Interviewer: The target is a GYD domain-containing protein, with this sequence: MTTYVLLLNWTELGIRNVRESPKRLDAARRQLEEMGGSFKDFYLTMGEHDMVAICEAPDDAVAARFAITLGMNGNVRTRTLKAFPEAAYRELIGTL

The starting antibody Fv, numbered sequentially along each chain, is: VH: QVQLQESGPGLVAPSQSLSITCTVSGFSVTYLRDNWVRQPPGKGLEWLGMININGGTFYNSALKSRLSISKDNSKSQVFLKMNSLHTDDTARYYCARKNNFAIIYWGQGTTLTVSS VL: DIVLTQSPASLSASVGETVTITCRASGNIEGWVAWYQQKQGKSPQLLVYYTSNLADGVPSRFSGSGSGTQYSLKINSLQPDDFGSYYCQHTLASPYTFGGGTKLEIK

Designer: Every structure here, and every gain, loss or lack of change, is computed rather than measured.

Interviewer: What happens with heavy Y31W, light A93I and light S94L?

Designer: The modelled interaction gets much weaker. In the parent sequence, heavy Tyr31 grazes target Arg65, light Ala93 rests against target Arg30, and light Ser94 hydrogen-bonds to target Arg30 and Glu34. Leucine lacks serine's hydroxyl, which may matter, but the variant has no reliable pose and the three edits cannot be separated.

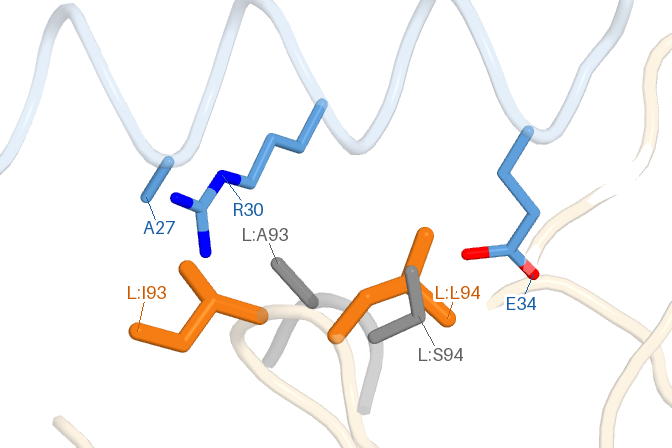
Light S94L and A93I are shown by target Ala27, Arg30 and Glu34, with old side chains gray, new ones orange and target residues blue. Each close-up shows one of several predicted models, with close polar atoms joined by dashes; the description keeps to bonds found in a majority of the models.

Interviewer: How about heavy N52L with light Y50F and P95Y?

Designer: Again the modelled interaction is far weaker. Heavy Asn52, in CDR-H2, normally hydrogen-bonds to the backbone of target Glu33. Light Tyr50 lies against target Met72 and bonds to Asn73, while light Pro95 just brushes target Arg30. Two hydrogen-bonding groups disappear together, a plausible cost, though no dependable pose emerges to confirm it.

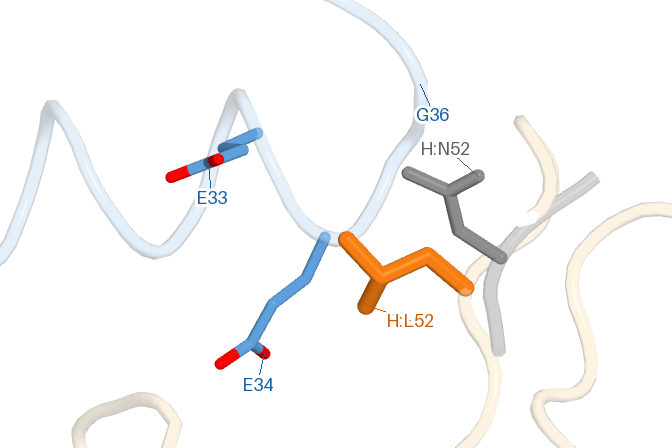
Heavy N52L is shown near target Glu33, Glu34 and Gly36.

Interviewer: And heavy R33S, heavy N54V and light E30D?

Designer: These strengthen the modelled interaction, and all three enter the parent sequence. Heavy Val54 gives up asparagine's hydrogen bond to the backbone of target Gly36, but packs against both Gly36 and Pro58, loop residues that plausibly suit a small nonpolar neighbour. Heavy Ser33 drops arginine's faint contacts with target Glu34 and Met35. The shorter light Asp30 leaves target Arg24 and only grazes Asn73. Elsewhere, heavy Tyr31 settles against target Arg65 and heavy Met50 leaves target Glu34. The credit belongs to the set.

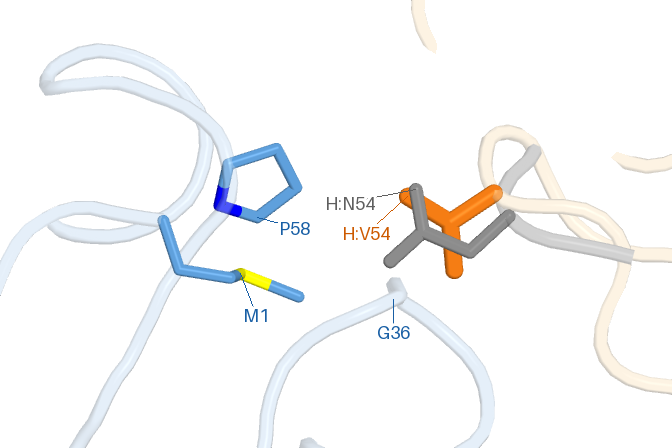
Heavy N54V is shown beside target Met1, Gly36 and Pro58.

Interviewer: What do heavy Y31K, heavy N52R and light L92I do?

Designer: They weaken the modelled interaction sharply, leaving no trustworthy pose. In the parent sequence, heavy Tyr31 hydrogen-bonds to target Asp59 and covers Ala61, Val62 and Arg65. Lysine has no ring to offer and could bring a positive charge near that arginine. Heavy Asn52's bond to target Glu33 and light Leu92's contacts with target Ala27 and Gln31 are also at stake, so the cause is unresolved.

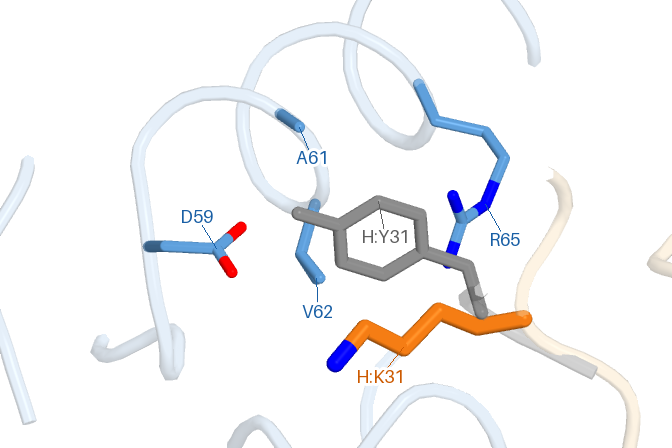
Heavy Y31K is shown with target Asp59, Ala61, Val62 and Arg65.

Interviewer: What about heavy L32D alone?

Designer: The modelled interaction gets stronger, so heavy Asp32 joins the parent sequence. Neither leucine nor aspartate makes a lasting target contact from this CDR-H1 position. Heavy Met50 regains its packing against target Glu34, which suggests an indirect effect, perhaps through loop shape. The contacts explain little more.

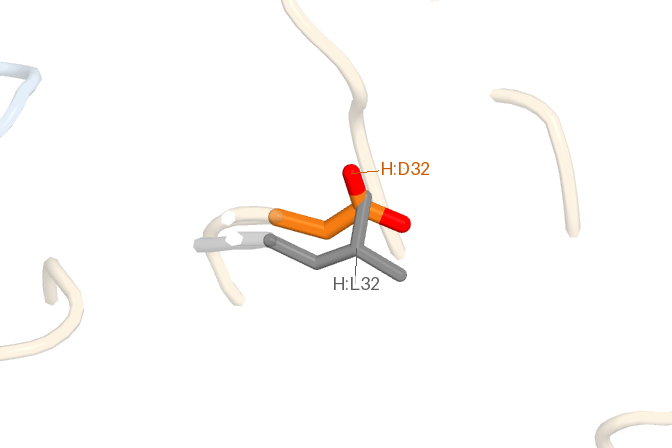
Heavy L32D is shown, with no target residue close enough to draw.

Interviewer: Suppose the edits are heavy V29Y, heavy N99D and light S94T.

Designer: Then the modelled interaction becomes much weaker, and the antibody cannot be placed with confidence. Heavy Val29 and Asn99 have no steady target contacts to lose, although a bulky ring or a new charge could disturb their loops. Light Ser94 bonds to target Arg30 and Glu34, and threonine retains a hydroxyl. This variant alone does not identify the cause.

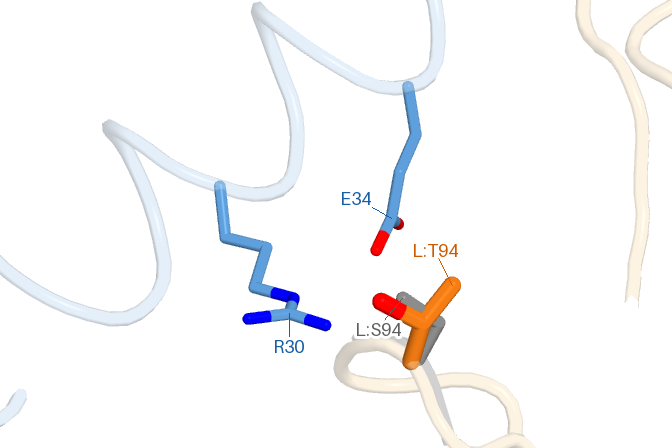
Light S94T is shown near target Arg30 and Glu34, with the variant laid onto the parent sequence's pose.

Interviewer: How does heavy N52Y fare?

Designer: That single edit makes the modelled interaction far weaker. Heavy Asn52 bonds to the backbone of target Glu33 and nestles against Glu34. With tyrosine there is no credible pose. My inference is that this spot needs a compact polar group, and a large ring cannot reproduce the amide's fit.

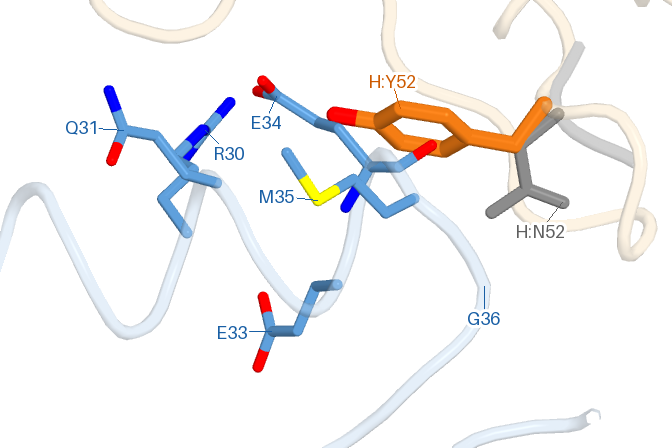
Heavy N52Y is shown near target Glu33, Glu34 and Gly36, with the variant overlaid on the parent sequence's pose.

Interviewer: And light L92A, in CDR-L3?

Designer: The modelled interaction weakens greatly. Alanine keeps the backbone hydrogen bond to target Gln31 but loses leucine's packing on the helix at target Ala27. Light Asp30 and Tyr50 also lose their bonds to target Asn73, and light Tyr96 stops packing against target Glu34. Leucine's nonpolar bulk seems to help seat the whole light chain.

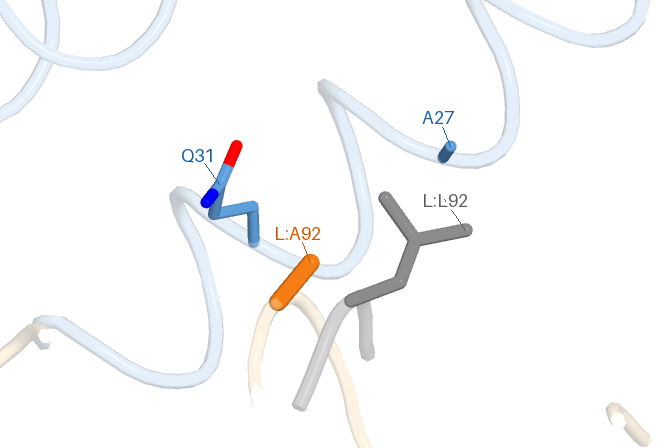
Light L92A is shown beside target Ala27 and Gln31.

Interviewer: What comes of heavy F101M, light A55E and light S94T?

Designer: The modelled interaction is essentially unchanged, and the parent sequence stays. Heavy Met101 lies against target Met72 as phenylalanine does, one hydrophobic group standing in for another. Light position 55 makes no steady contact either way. Light Thr94 keeps hydrogen bonds to target Arg30 and Glu34 and adds packing on Glu34, but loses the backbone bond to Arg30. Threonine looks tolerable, which points suspicion for the earlier loss toward heavy V29Y or N99D.

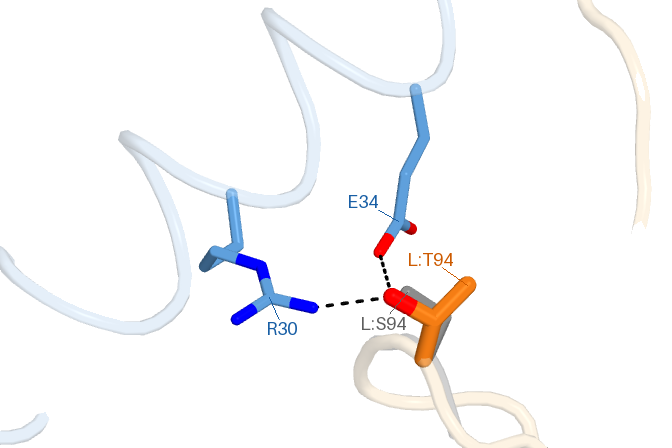
Light S94T is shown with target Arg30 and Glu34.

Interviewer: Take heavy F58V with light L92F and S94V.

Designer: A much weaker modelled interaction results, with no settled pose. Heavy Phe58 normally spans target Glu33 and Glu34, and valine has less reach. Light Val94 lacks the hydroxyl that bonds to target Arg30 and Glu34, while light Phe92 may fit target Ala27 less well than leucine. Any of them could contribute.

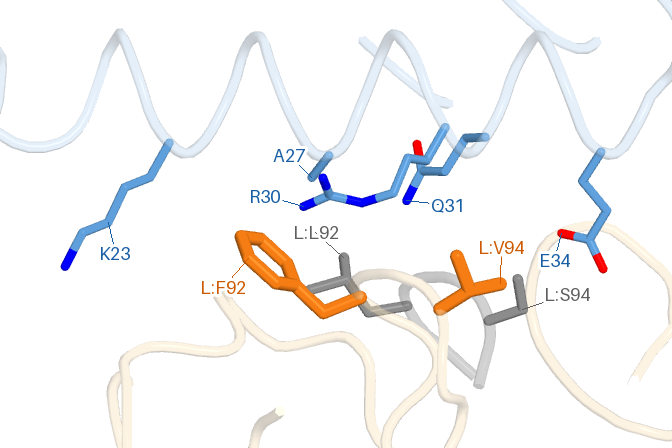
Light L92F and S94V are shown near target Ala27, Arg30, Gln31 and Glu34.

Interviewer: What if heavy M50L, heavy I53L and light D30L go in together?

Designer: The modelled interaction gets far weaker. Heavy Leu50 loses methionine's contact with target Glu34, and heavy Leu53, like isoleucine, only skims the target. Light Leu30 swaps a backbone bond to target Asn73 for packing on Arg24. Heavy Thr30 now touches target Arg65 and heavy Asp32 forms a salt bridge with it, but heavy Tyr31 loses target Asp59, Ala61 and Val62. The new contacts apparently cannot repay the losses.

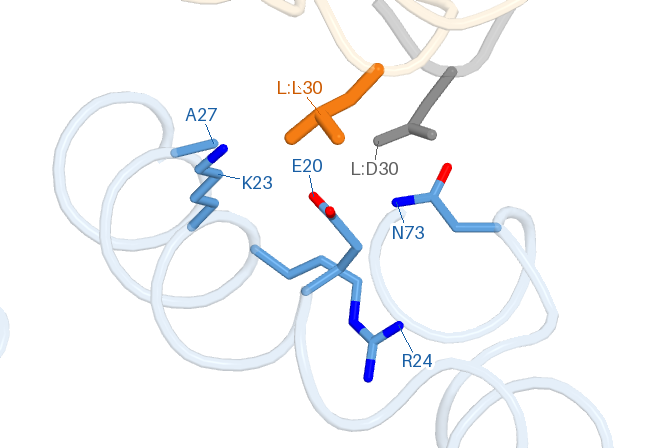
Light D30L is shown near target Glu20, Arg24 and Asn73.

Interviewer: And heavy F58R by itself?

Designer: It leaves the modelled interaction much weaker. Arginine forms a salt bridge with target Glu33, but replaces the ring's packing on Glu33 and Glu34 and sits close to the positive target Arg30. Light Asp30 also loses its backbone bond to target Asn73. On a helix face with mixed charges, repulsion and lost packing probably outweigh one favorable pair.

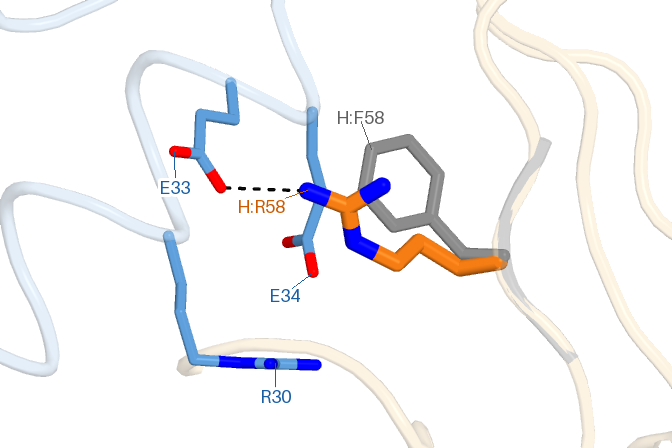
Heavy F58R is shown with target Arg30, Glu33 and Glu34.

Interviewer: How do light D30Y, W32L and S94Y turn out?

Designer: Together they greatly weaken the modelled interaction. Light Tyr30 trades target Asn73 for Glu20 and Arg24. Light Leu32 merely brushes target Gln31, whereas tryptophan covers Thr69 and bonds to Asn73. Light Tyr94 leans on target Arg30 without serine's hydrogen bonds. Heavy Ser33 and Lys98 gain target Glu34, but heavy Val54, heavy Phe58 and light Leu92 each lose a contact. The interface rearranges too widely to blame one edit.

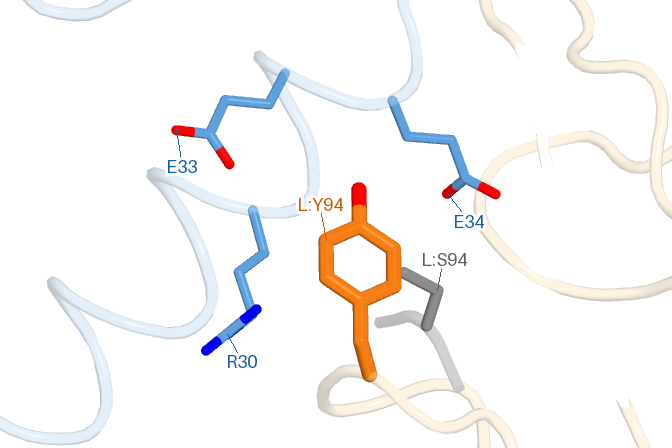
Light S94Y is shown beside target Arg30, Glu33 and Glu34.

Interviewer: What does light S94W do alone?

Designer: The modelled interaction grows stronger, and light Trp94 goes into the parent sequence. It keeps the backbone bond to target Arg30, packs against that residue and hydrogen-bonds to Glu33. Serine's bonds to target Glu34 go, as does heavy Phe58's packing there, but heavy Ser33 takes up Glu34 and heavy Asn52 gains target Gly36. The indole probably suits this site by offering both a broad face and a hydrogen-bond donor. Leucine, valine and tyrosine appear here only alongside other edits, so their own effects are uncertain.

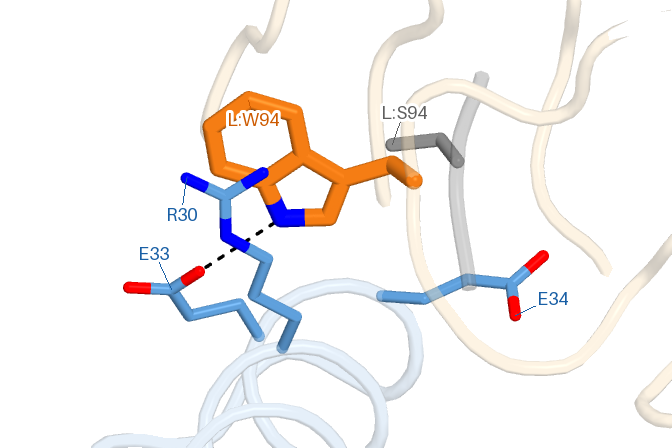
Light S94W is shown with target Arg30, Glu33 and Glu34.

Interviewer: What about heavy N52G?

Designer: Here the modelled interaction is far weaker. Glycine loses asparagine's bond to the backbone of target Glu33 and its packing on Glu34 and Gly36. Heavy Tyr31 also lets go of target Asp59, Ala61 and Val62. Heavy Phe58 regains target Glu34 and light Tyr50 bonds to the backbone of target Met72, to little apparent benefit. With both glycine and tyrosine faring poorly, asparagine's particular size and polarity seem to matter.

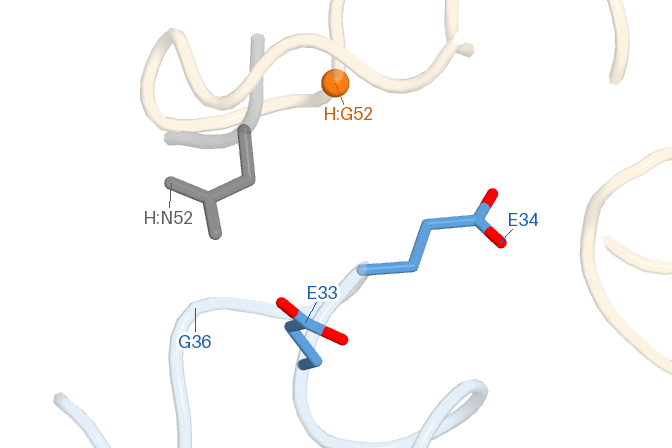
Heavy N52G is shown near target Glu33, Glu34 and Gly36.

Interviewer: And heavy N99L, light L92I and light W94R?

Designer: The modelled interaction weakens steeply, and no reliable pose remains. Heavy Asn99 only grazes target Glu34 in the parent sequence. Light Arg94 would replace the indole with a positive charge beside target Arg30, and isoleucine's different branching could upset light Leu92's fit at target Ala27. Neither explanation is isolated.

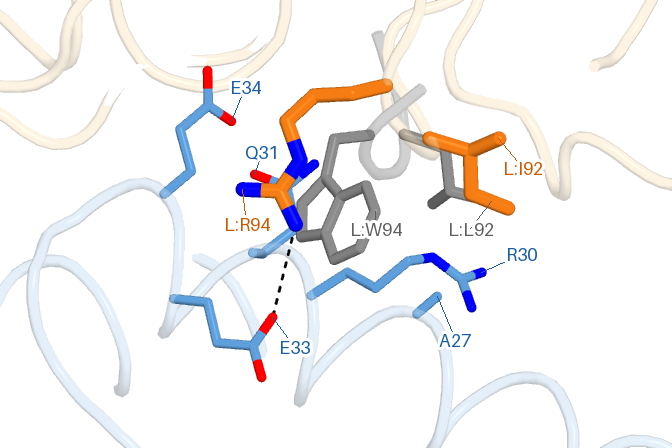
Light W94R and L92I are shown near target Ala27, Arg30, Gln31 and Glu33.

Interviewer: What happens with heavy V54R?

Designer: The modelled interaction gets weaker, though less drastically. Arginine still touches target Met1 and Gly36 but loses valine's contact with Pro58. Heavy Tyr31 also loses target Asp59 and Ala61, and heavy Asn52 loses target Gly36. A compact nonpolar side chain appears to suit these loops better than a long charged one.

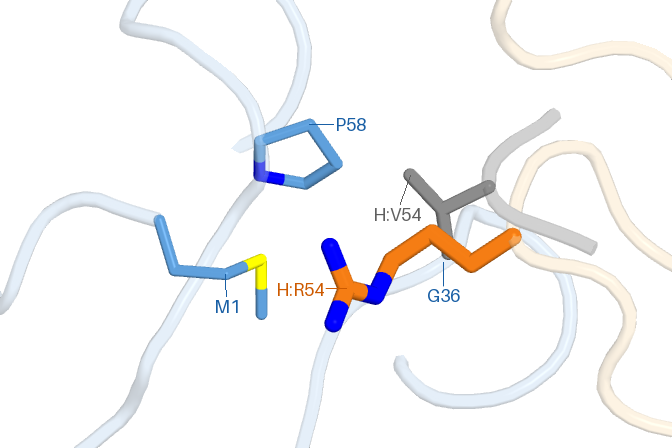
Heavy V54R is shown beside target Met1, Gly36 and Pro58.

Interviewer: Which design is best overall?

Designer: The one carrying heavy L32D, R33S and N54V with light E30D and S94W. Its modelled interaction is much stronger than the starting design's, and its interface is confidently predicted.

Its sequence is: VH: QVQLQESGPGLVAPSQSLSITCTVSGFSVTYDSDNWVRQPPGKGLEWLGMINIVGGTFYNSALKSRLSISKDNSKSQVFLKMNSLHTDDTARYYCARKNNFAIIYWGQGTTLTVSS VL: DIVLTQSPASLSASVGETVTITCRASGNIDGWVAWYQQKQGKSPQLLVYYTSNLADGVPSRFSGSGSGTQYSLKINSLQPDDFGSYYCQHTLAWPYTFGGGTKLEIK

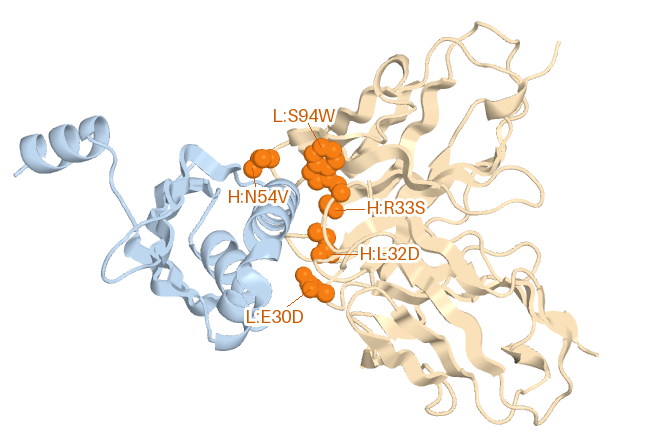
The whole final complex is shown with the target pale blue, the binder pale orange and side chains that differ from the start as orange spheres.

Interviewer: So what does this target want from a binder?

Designer: The predictions favor a close fit along the target helix from Ala27 to Glu34. That means leucine at light 92, tryptophan at light 94, an aromatic ring at heavy 58 and asparagine's small amide at heavy 52. Target Glu34 is held by hydrogen bonds from heavy Ser33 and light Tyr96, a salt bridge from heavy Lys98 and packing from heavy Met50.

On one flank, they favor compact, nonpolar heavy Val54 against target Met1, Gly36 and Pro58, heavy Tyr31 reaching from target Asp59 to Arg65, and aspartate over leucine at heavy 32. On the other, light Trp32 and Tyr50 combine packing on target Met72 with bonds to Asn73, helped by a hydrophobic heavy 101, though no variant tests these singly.

They disfavor resizing heavy Asn52, trimming light Leu92 and putting arginine at heavy 54 or 58. A new salt bridge is a poor predicted bargain when it costs existing packing or brings a positive charge beside target Arg30.